Substitutions in an antibody Fv directed at a DUF3168 domain-containing protein

A lysine on a loop of the target, a DUF3168 domain-containing protein, met two aspartates and a tyrosine from the light chain of the starting antibody Fv. The site around it comprised a loop bearing two prolines and parts of two helices. All structures and binding outcomes described here were predicted by computation, and none was measured.

Target sequence: MIYKEHIKRLLQDVTGLKVTPFFSVGPYPAIVYKHTPVSGGLLLESQLEIRIIGKVYDDLLNIKQKVVEVLDNPDMDYKDYEGFSYHSELAGGGDLFNDTIQMWECITIFTMTWRCK

Starting design: VH: QVQLVESGGGVVRPGRSLRLSCAASGFTFSDYAMNWVRQAPGKGLEWVAYIVPRTGFAYYRDSVKGRFTISRDDSKNTLYLQMNSLRTEDTAVYYCARDLGPGGGDYLYGVGMAVWGLGTTVTVSS VL: DIVMTQSPLSLSVTPGEPASISCRSSQSLLDLDGDSYLDWYLQKPGHSPQLLIYLASNRASGVPDRFSGSGSGTEYTLKISRVEAEDVGVYYCMQGWEWPWTFGQGTKLEIK

Antibody residues are marked HC (heavy chain) or LC (light chain) and numbered sequentially along each chain. Each mutant was compared with its parent, the best design up to that point.

The first mutant changed HC phenylalanine 57 to glutamine in CDR-H2, where the ring lay against the target's helical residues Asn62, Ile63 and Lys66. Predicted affinity decreased, and the complex could not be modelled with confidence. A polar amide was probably a poor cover for Ile63 and the aliphatic stem of Lys66.

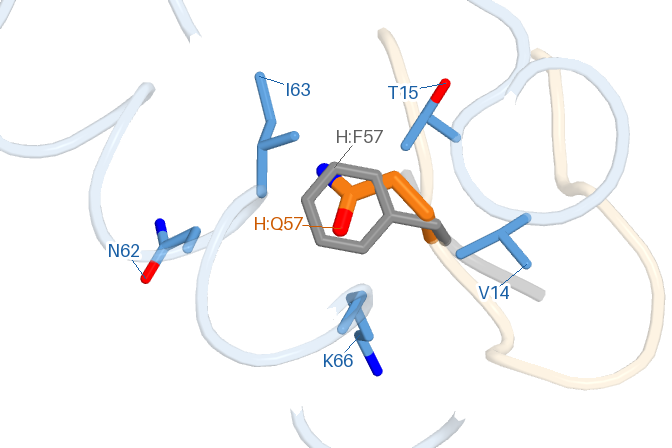
HC phenylalanine 57 to glutamine, with the old side chain in gray, the new one in orange and target residues, including Asn62, Ile63 and Lys66, in blue. These views use one predicted model apiece and draw its polar contacts as dashes; the discussion ignores those that don't recur across predictions.

Changing HC phenylalanine 57 to glutamate replaced the same helix-facing ring with an acid. This also lowered predicted affinity and gave no reliable structure. Any attraction to target Lys66 apparently failed to make up for the lost nonpolar surface.

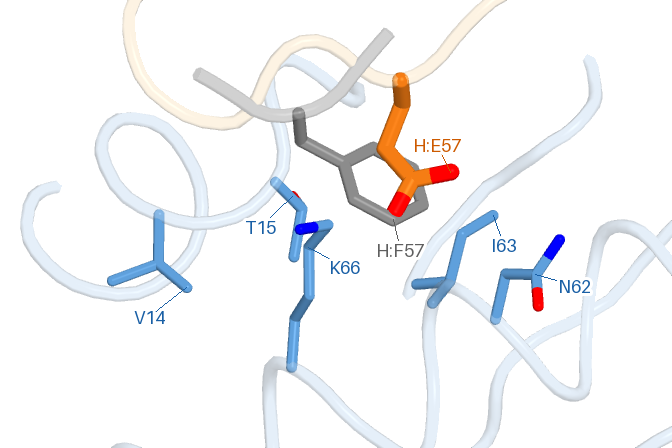
HC phenylalanine 57 to glutamate, beside target Asn62, Ile63 and Lys66.

In CDR-L3, LC tryptophan 97 to leucine altered a residue that rested on target Val25, Gly26 and Pro27 and shared a backbone hydrogen bond with Tyr28. Predicted affinity fell, with no dependable binding mode. Although leucine is hydrophobic, it probably could not cover this loop as a broad, flat indole did.

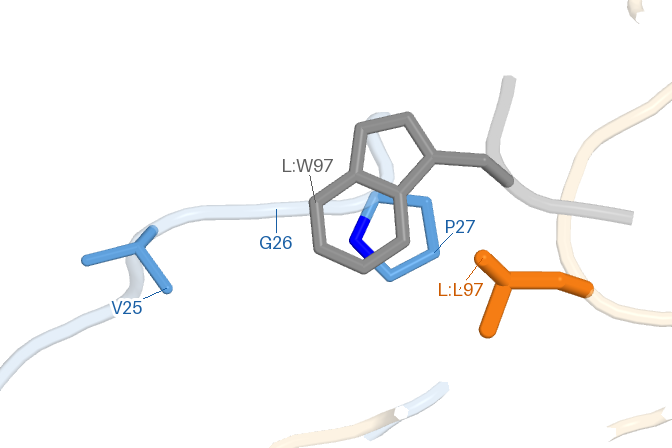
LC tryptophan 97 to leucine, with target Val25, Gly26 and Pro27.

HC tyrosine 59 to valine removed a CDR-H2 side chain that hydrogen-bonded to the backbone of target Thr15 and touched Leu17 and Ile63. The result was a decrease in predicted affinity. The mutant's placement was uncertain, but valine lacks the hydroxyl and was likely too short to reach the same surface.

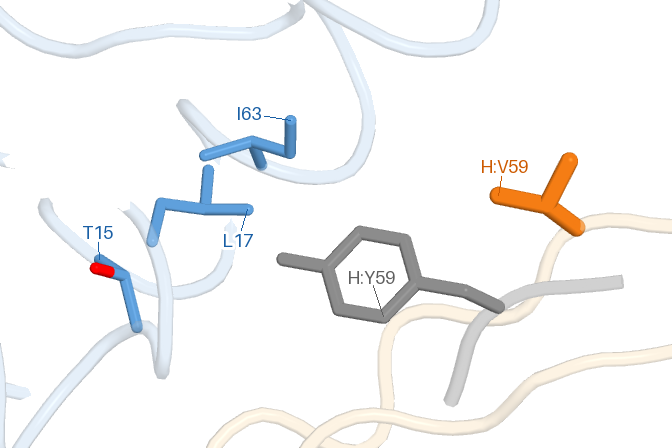
HC tyrosine 59 to valine, with target Thr15, Leu17 and Ile63.

LC aspartate 31 to tryptophan, in CDR-L1, exchanged one of the salt-bridge partners of target Lys18 for a large aromatic residue. Predicted affinity decreased, and no convincing complex emerged. Loss of the charge pair, added bulk or both may have been responsible.

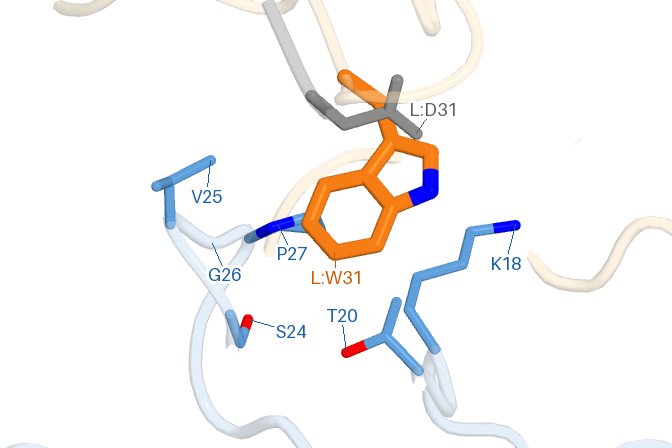
LC aspartate 31 to tryptophan, near target Lys18, Val25 and Pro27.

HC valine 52 to methionine lengthened a CDR-H2 residue that only grazed target Val14, Thr15 and Gly16. The mutant had lower predicted affinity and could not be placed reliably. The light contact may have concealed a space too tight for a longer side chain.

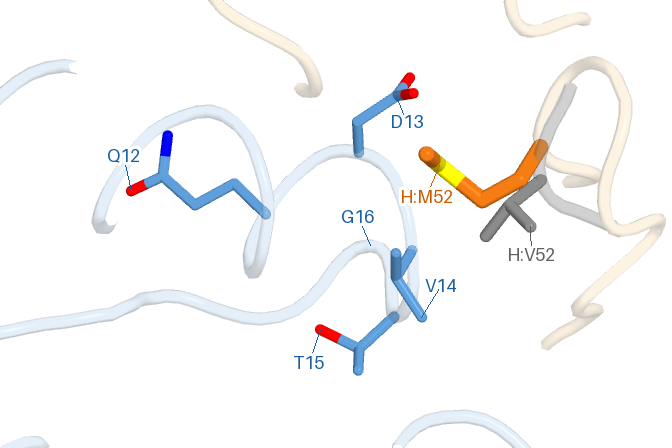
HC valine 52 to methionine, alongside target Val14, Thr15 and Gly16.

A double mutant combined HC tyrosine 50 to phenylalanine in CDR-H2 with LC tyrosine 37 to valine in CDR-L1. HC Tyr50 had brushed target Gly16, while LC Tyr37 had hydrogen-bonded to target Lys18 and leaned on Pro27. Predicted affinity declined, leaving no trustworthy structure. The LC position had more contacts to lose, but neither substitution was tested alone.

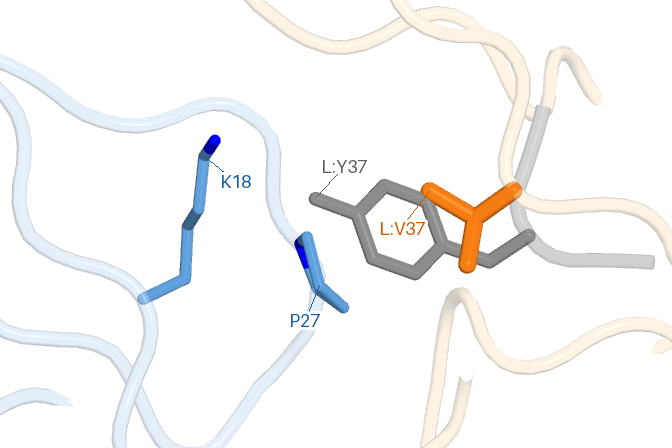
LC tyrosine 37 to valine, with target Lys18 and Pro27.

In CDR-H3, HC tyrosine 109 to tryptophan enlarged a ring that sat against target Lys18 and Pro27. Predicted affinity increased, and this mutant became the parent. The indole kept both contacts and added target Gly16 and Leu17, while LC Trp97 gained packing against target Tyr28. The larger ring probably filled the space between the two target loops more completely.

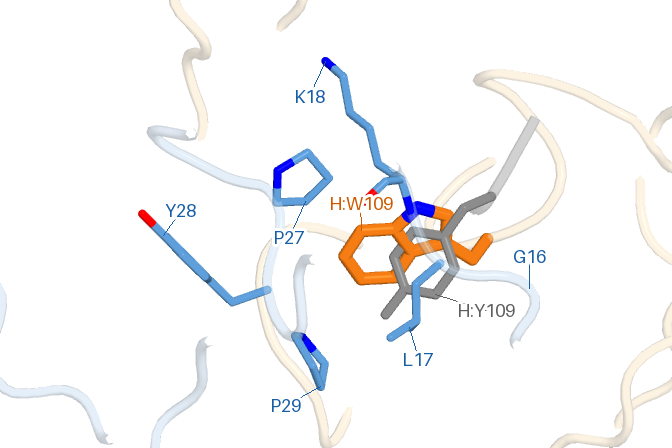
HC tyrosine 109 to tryptophan, with target Gly16, Leu17, Lys18 and Pro27.

LC aspartate 31 to tryptophan was then made in this parent, where the aspartate still paired with target Lys18. Predicted affinity dropped sharply, and the binding mode was again unresolved. The agreement across two backgrounds suggested that a small acid suited this position better than a bulky, neutral ring.

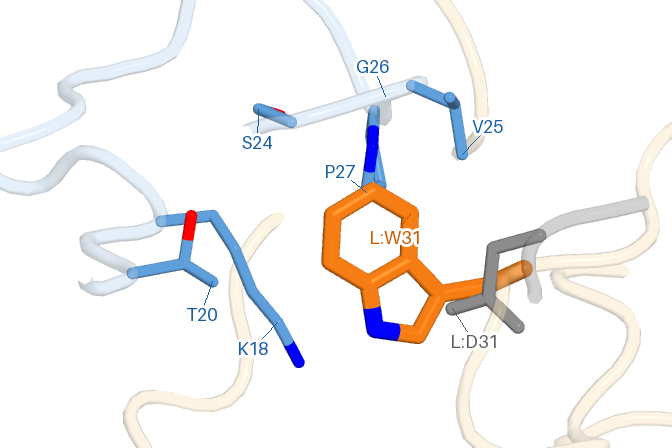
LC aspartate 31 to tryptophan, shown with target Lys18, Thr20 and Pro27.

HC proline 53 to glycine was paired with HC phenylalanine 57 to isoleucine in CDR-H2. The proline had marginal contact with target Asp13, and the phenylalanine covered Asn62, Ile63 and Lys66. Predicted affinity was essentially unchanged, so the parent was retained. HC Ile57 touched target Thr15, Ile63 and Lys66, and backbone hydrogen bonds formed from HC Thr55 to target Lys66 and from HC Gly104 to target Asp13. Packing was lost between HC Tyr59 and target Leu17, and between LC Trp97 and target Tyr28. Set against the glutamine and glutamate mutants, this suggested that HC position 57 needed hydrophobicity more than aromaticity, although the glycine may have contributed.

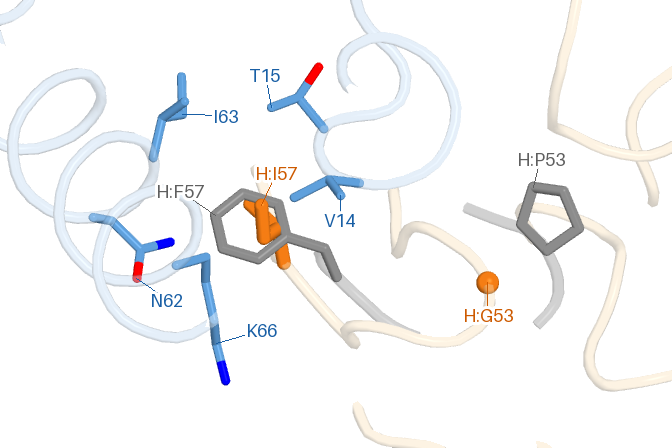
HC proline 53 to glycine and HC phenylalanine 57 to isoleucine, with target Thr15, Ile63 and Lys66.

HC threonine 55 to serine took a methyl group from a CDR-H2 residue that hydrogen-bonded to the backbone of target Val14. An increase in predicted affinity followed, and the substitution was carried forward. Serine preserved the bond and also packed against Val14. HC Val52 gained contact with target Thr15, while HC Trp109 lost its contact with target Lys18. The smaller side chain may have let CDR-H2 settle closer.

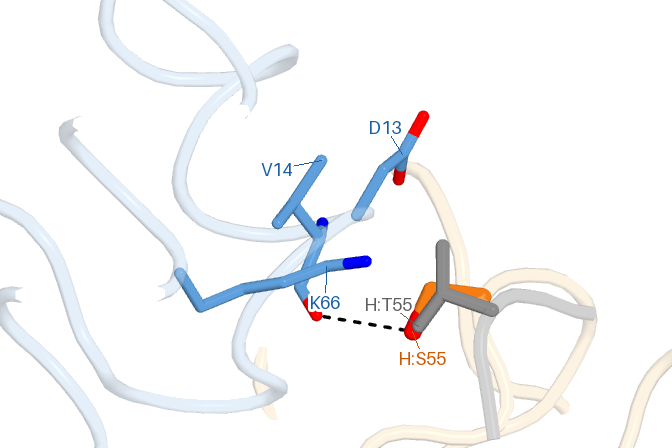
HC threonine 55 to serine, with target Asp13, Val14 and Lys66.

HC valine 52 to asparagine put a polar group where the valine now lay against target Thr15 and Gly16. Predicted affinity decreased greatly, and no reliable complex was obtained. Together with the methionine result, this pointed to a preference for a compact, nonpolar side chain.

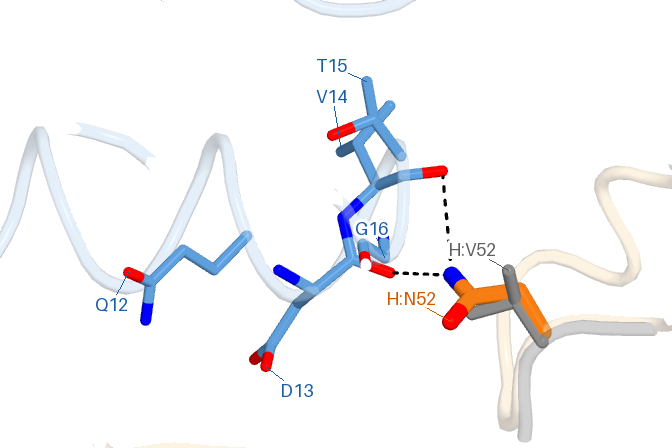
HC valine 52 to asparagine, beside target Val14, Thr15 and Gly16.

HC aspartate 106 to serine changed a CDR-H3 residue that had no consistent contact with the target. Predicted affinity stayed about level, and the substitution was not kept. Serine likewise found no stable partner, so this side chain probably contributed little to the interface.

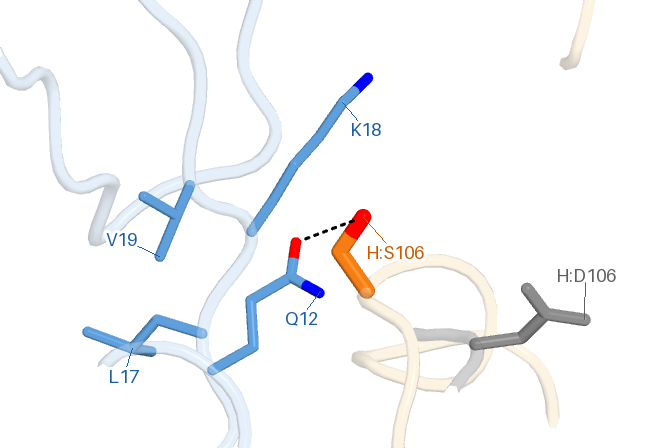
HC aspartate 106 to serine, with the parent overlaid on the mutant's pose near target Gln12, Leu17, Lys18 and Val19.

LC leucine 32 to histidine replaced a CDR-L1 residue that touched target Phe23 and Val25 and made a backbone hydrogen bond with Val25. There was no appreciable change in predicted affinity, and the parent stood. Histidine retained only the packing against Val25, implying some tolerance at this position.

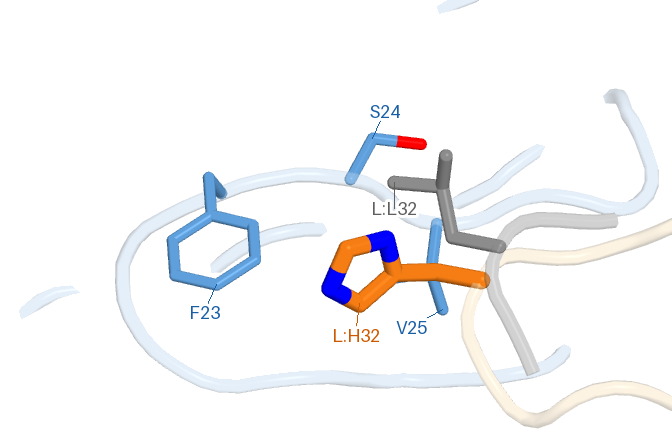
LC leucine 32 to histidine, with target Phe23, Ser24 and Val25.

HC tyrosine 107 to leucine in CDR-H3 was combined with LC glycine 96 to leucine in CDR-L3. The tyrosine had rested on target Gly16, and the glycine had scarcely reached Pro27. Predicted affinity rose, and both substitutions passed into the parent. HC Leu107 lay against target Gln12, Leu17 and Lys18, whereas LC Leu96 still only skimmed target Pro27. HC Trp109 gained contacts with target Asp13 and Gly16, and HC Ser55 a backbone hydrogen bond to target Lys66. HC Val52 lost its packing against target Thr15 and Gly16, as did HC Tyr59 against target Ile63. A better fit of CDR-H3 was a plausible cause, but the two substitutions were not tested separately.

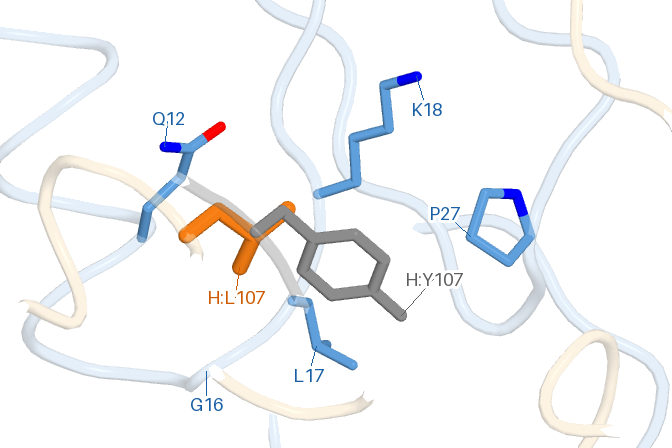
HC tyrosine 107 to leucine, with target Gln12, Gly16, Leu17 and Lys18.

HC leucine 107 to tyrosine and HC tryptophan 109 to alanine were made together. The leucine had contacted target Gln12, Leu17 and Lys18, and the tryptophan Asp13 and Gly16. The decrease in predicted affinity was large. Neither new residue held a consistent contact, suggesting that CDR-H3 had lost much of its packing, though the share due to each substitution was unknown.

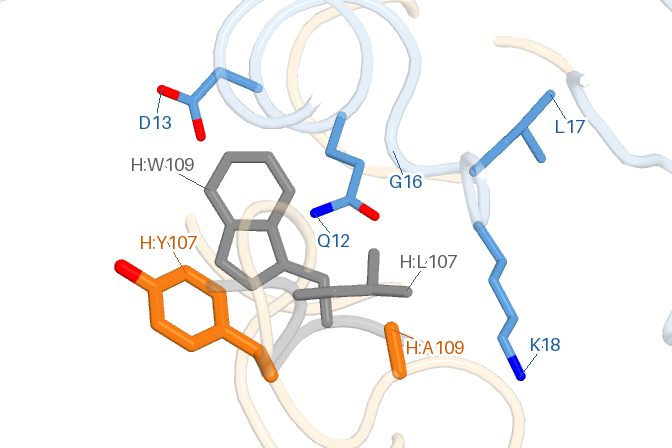
HC leucine 107 to tyrosine and HC tryptophan 109 to alanine, with target Gln12, Asp13, Gly16, Leu17 and Lys18.

LC aspartate 33 to leucine in CDR-L1 accompanied LC tryptophan 97 to serine in CDR-L3. The aspartate had formed a salt bridge with target Lys18, and the tryptophan had engaged the target loop from Val25 to Tyr28. Predicted affinity fell steeply, and the complex could not be confidently modelled. Losing a charge pair and a broad ring at once was the likely reason, but their effects could not be separated.

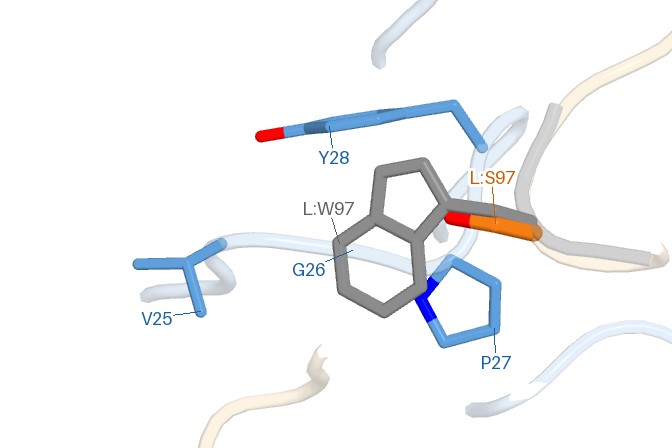
LC tryptophan 97 to serine, with the mutant overlaid on the parent's pose beside target Val25, Gly26, Pro27 and Tyr28.

The best design overall carried HC threonine 55 to serine, HC tyrosine 107 to leucine, HC tyrosine 109 to tryptophan and LC glycine 96 to leucine. Its predicted affinity was far higher than that of the starting design, and its interface was modelled with moderate confidence.

Final design: VH: QVQLVESGGGVVRPGRSLRLSCAASGFTFSDYAMNWVRQAPGKGLEWVAYIVPRSGFAYYRDSVKGRFTISRDDSKNTLYLQMNSLRTEDTAVYYCARDLGPGGGDLLWGVGMAVWGLGTTVTVSS VL: DIVMTQSPLSLSVTPGEPASISCRSSQSLLDLDGDSYLDWYLQKPGHSPQLLIYLASNRASGVPDRFSGSGSGTEYTLKISRVEAEDVGVYYCMQLWEWPWTFGQGTKLEIK

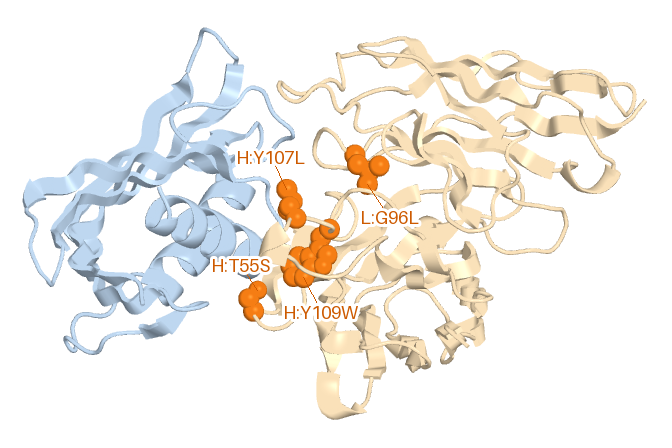
The final complex, with the target in pale blue, the antibody in pale orange and the side chains that differ from the start as orange spheres.

Against this target, the predictions favored a binder that met Lys18 with acids at LC positions 31 and 33 and covered the target's Val25 to Pro27 stretch with tryptophan at LC 97. In CDR-H3, they favored tryptophan at HC 109 and leucine at HC 107, the latter introduced alongside LC Leu96, over the target segment from Gln12 to Lys18. CDR-H2 did best with compact, nonpolar valine at HC 52, a hydrophobic side chain at HC 57 against target Ile63 and Lys66, and serine at HC 55 and tyrosine at HC 59 bonding to the target backbone. HC 106 and LC 32 each tolerated the one substitution tried. The predictions disfavored polar residues at HC 57, longer or polar ones at HC 52, a bulky neutral residue at LC 31, and smaller replacements for the rings at HC 59 and LC 97, and probably at HC 109.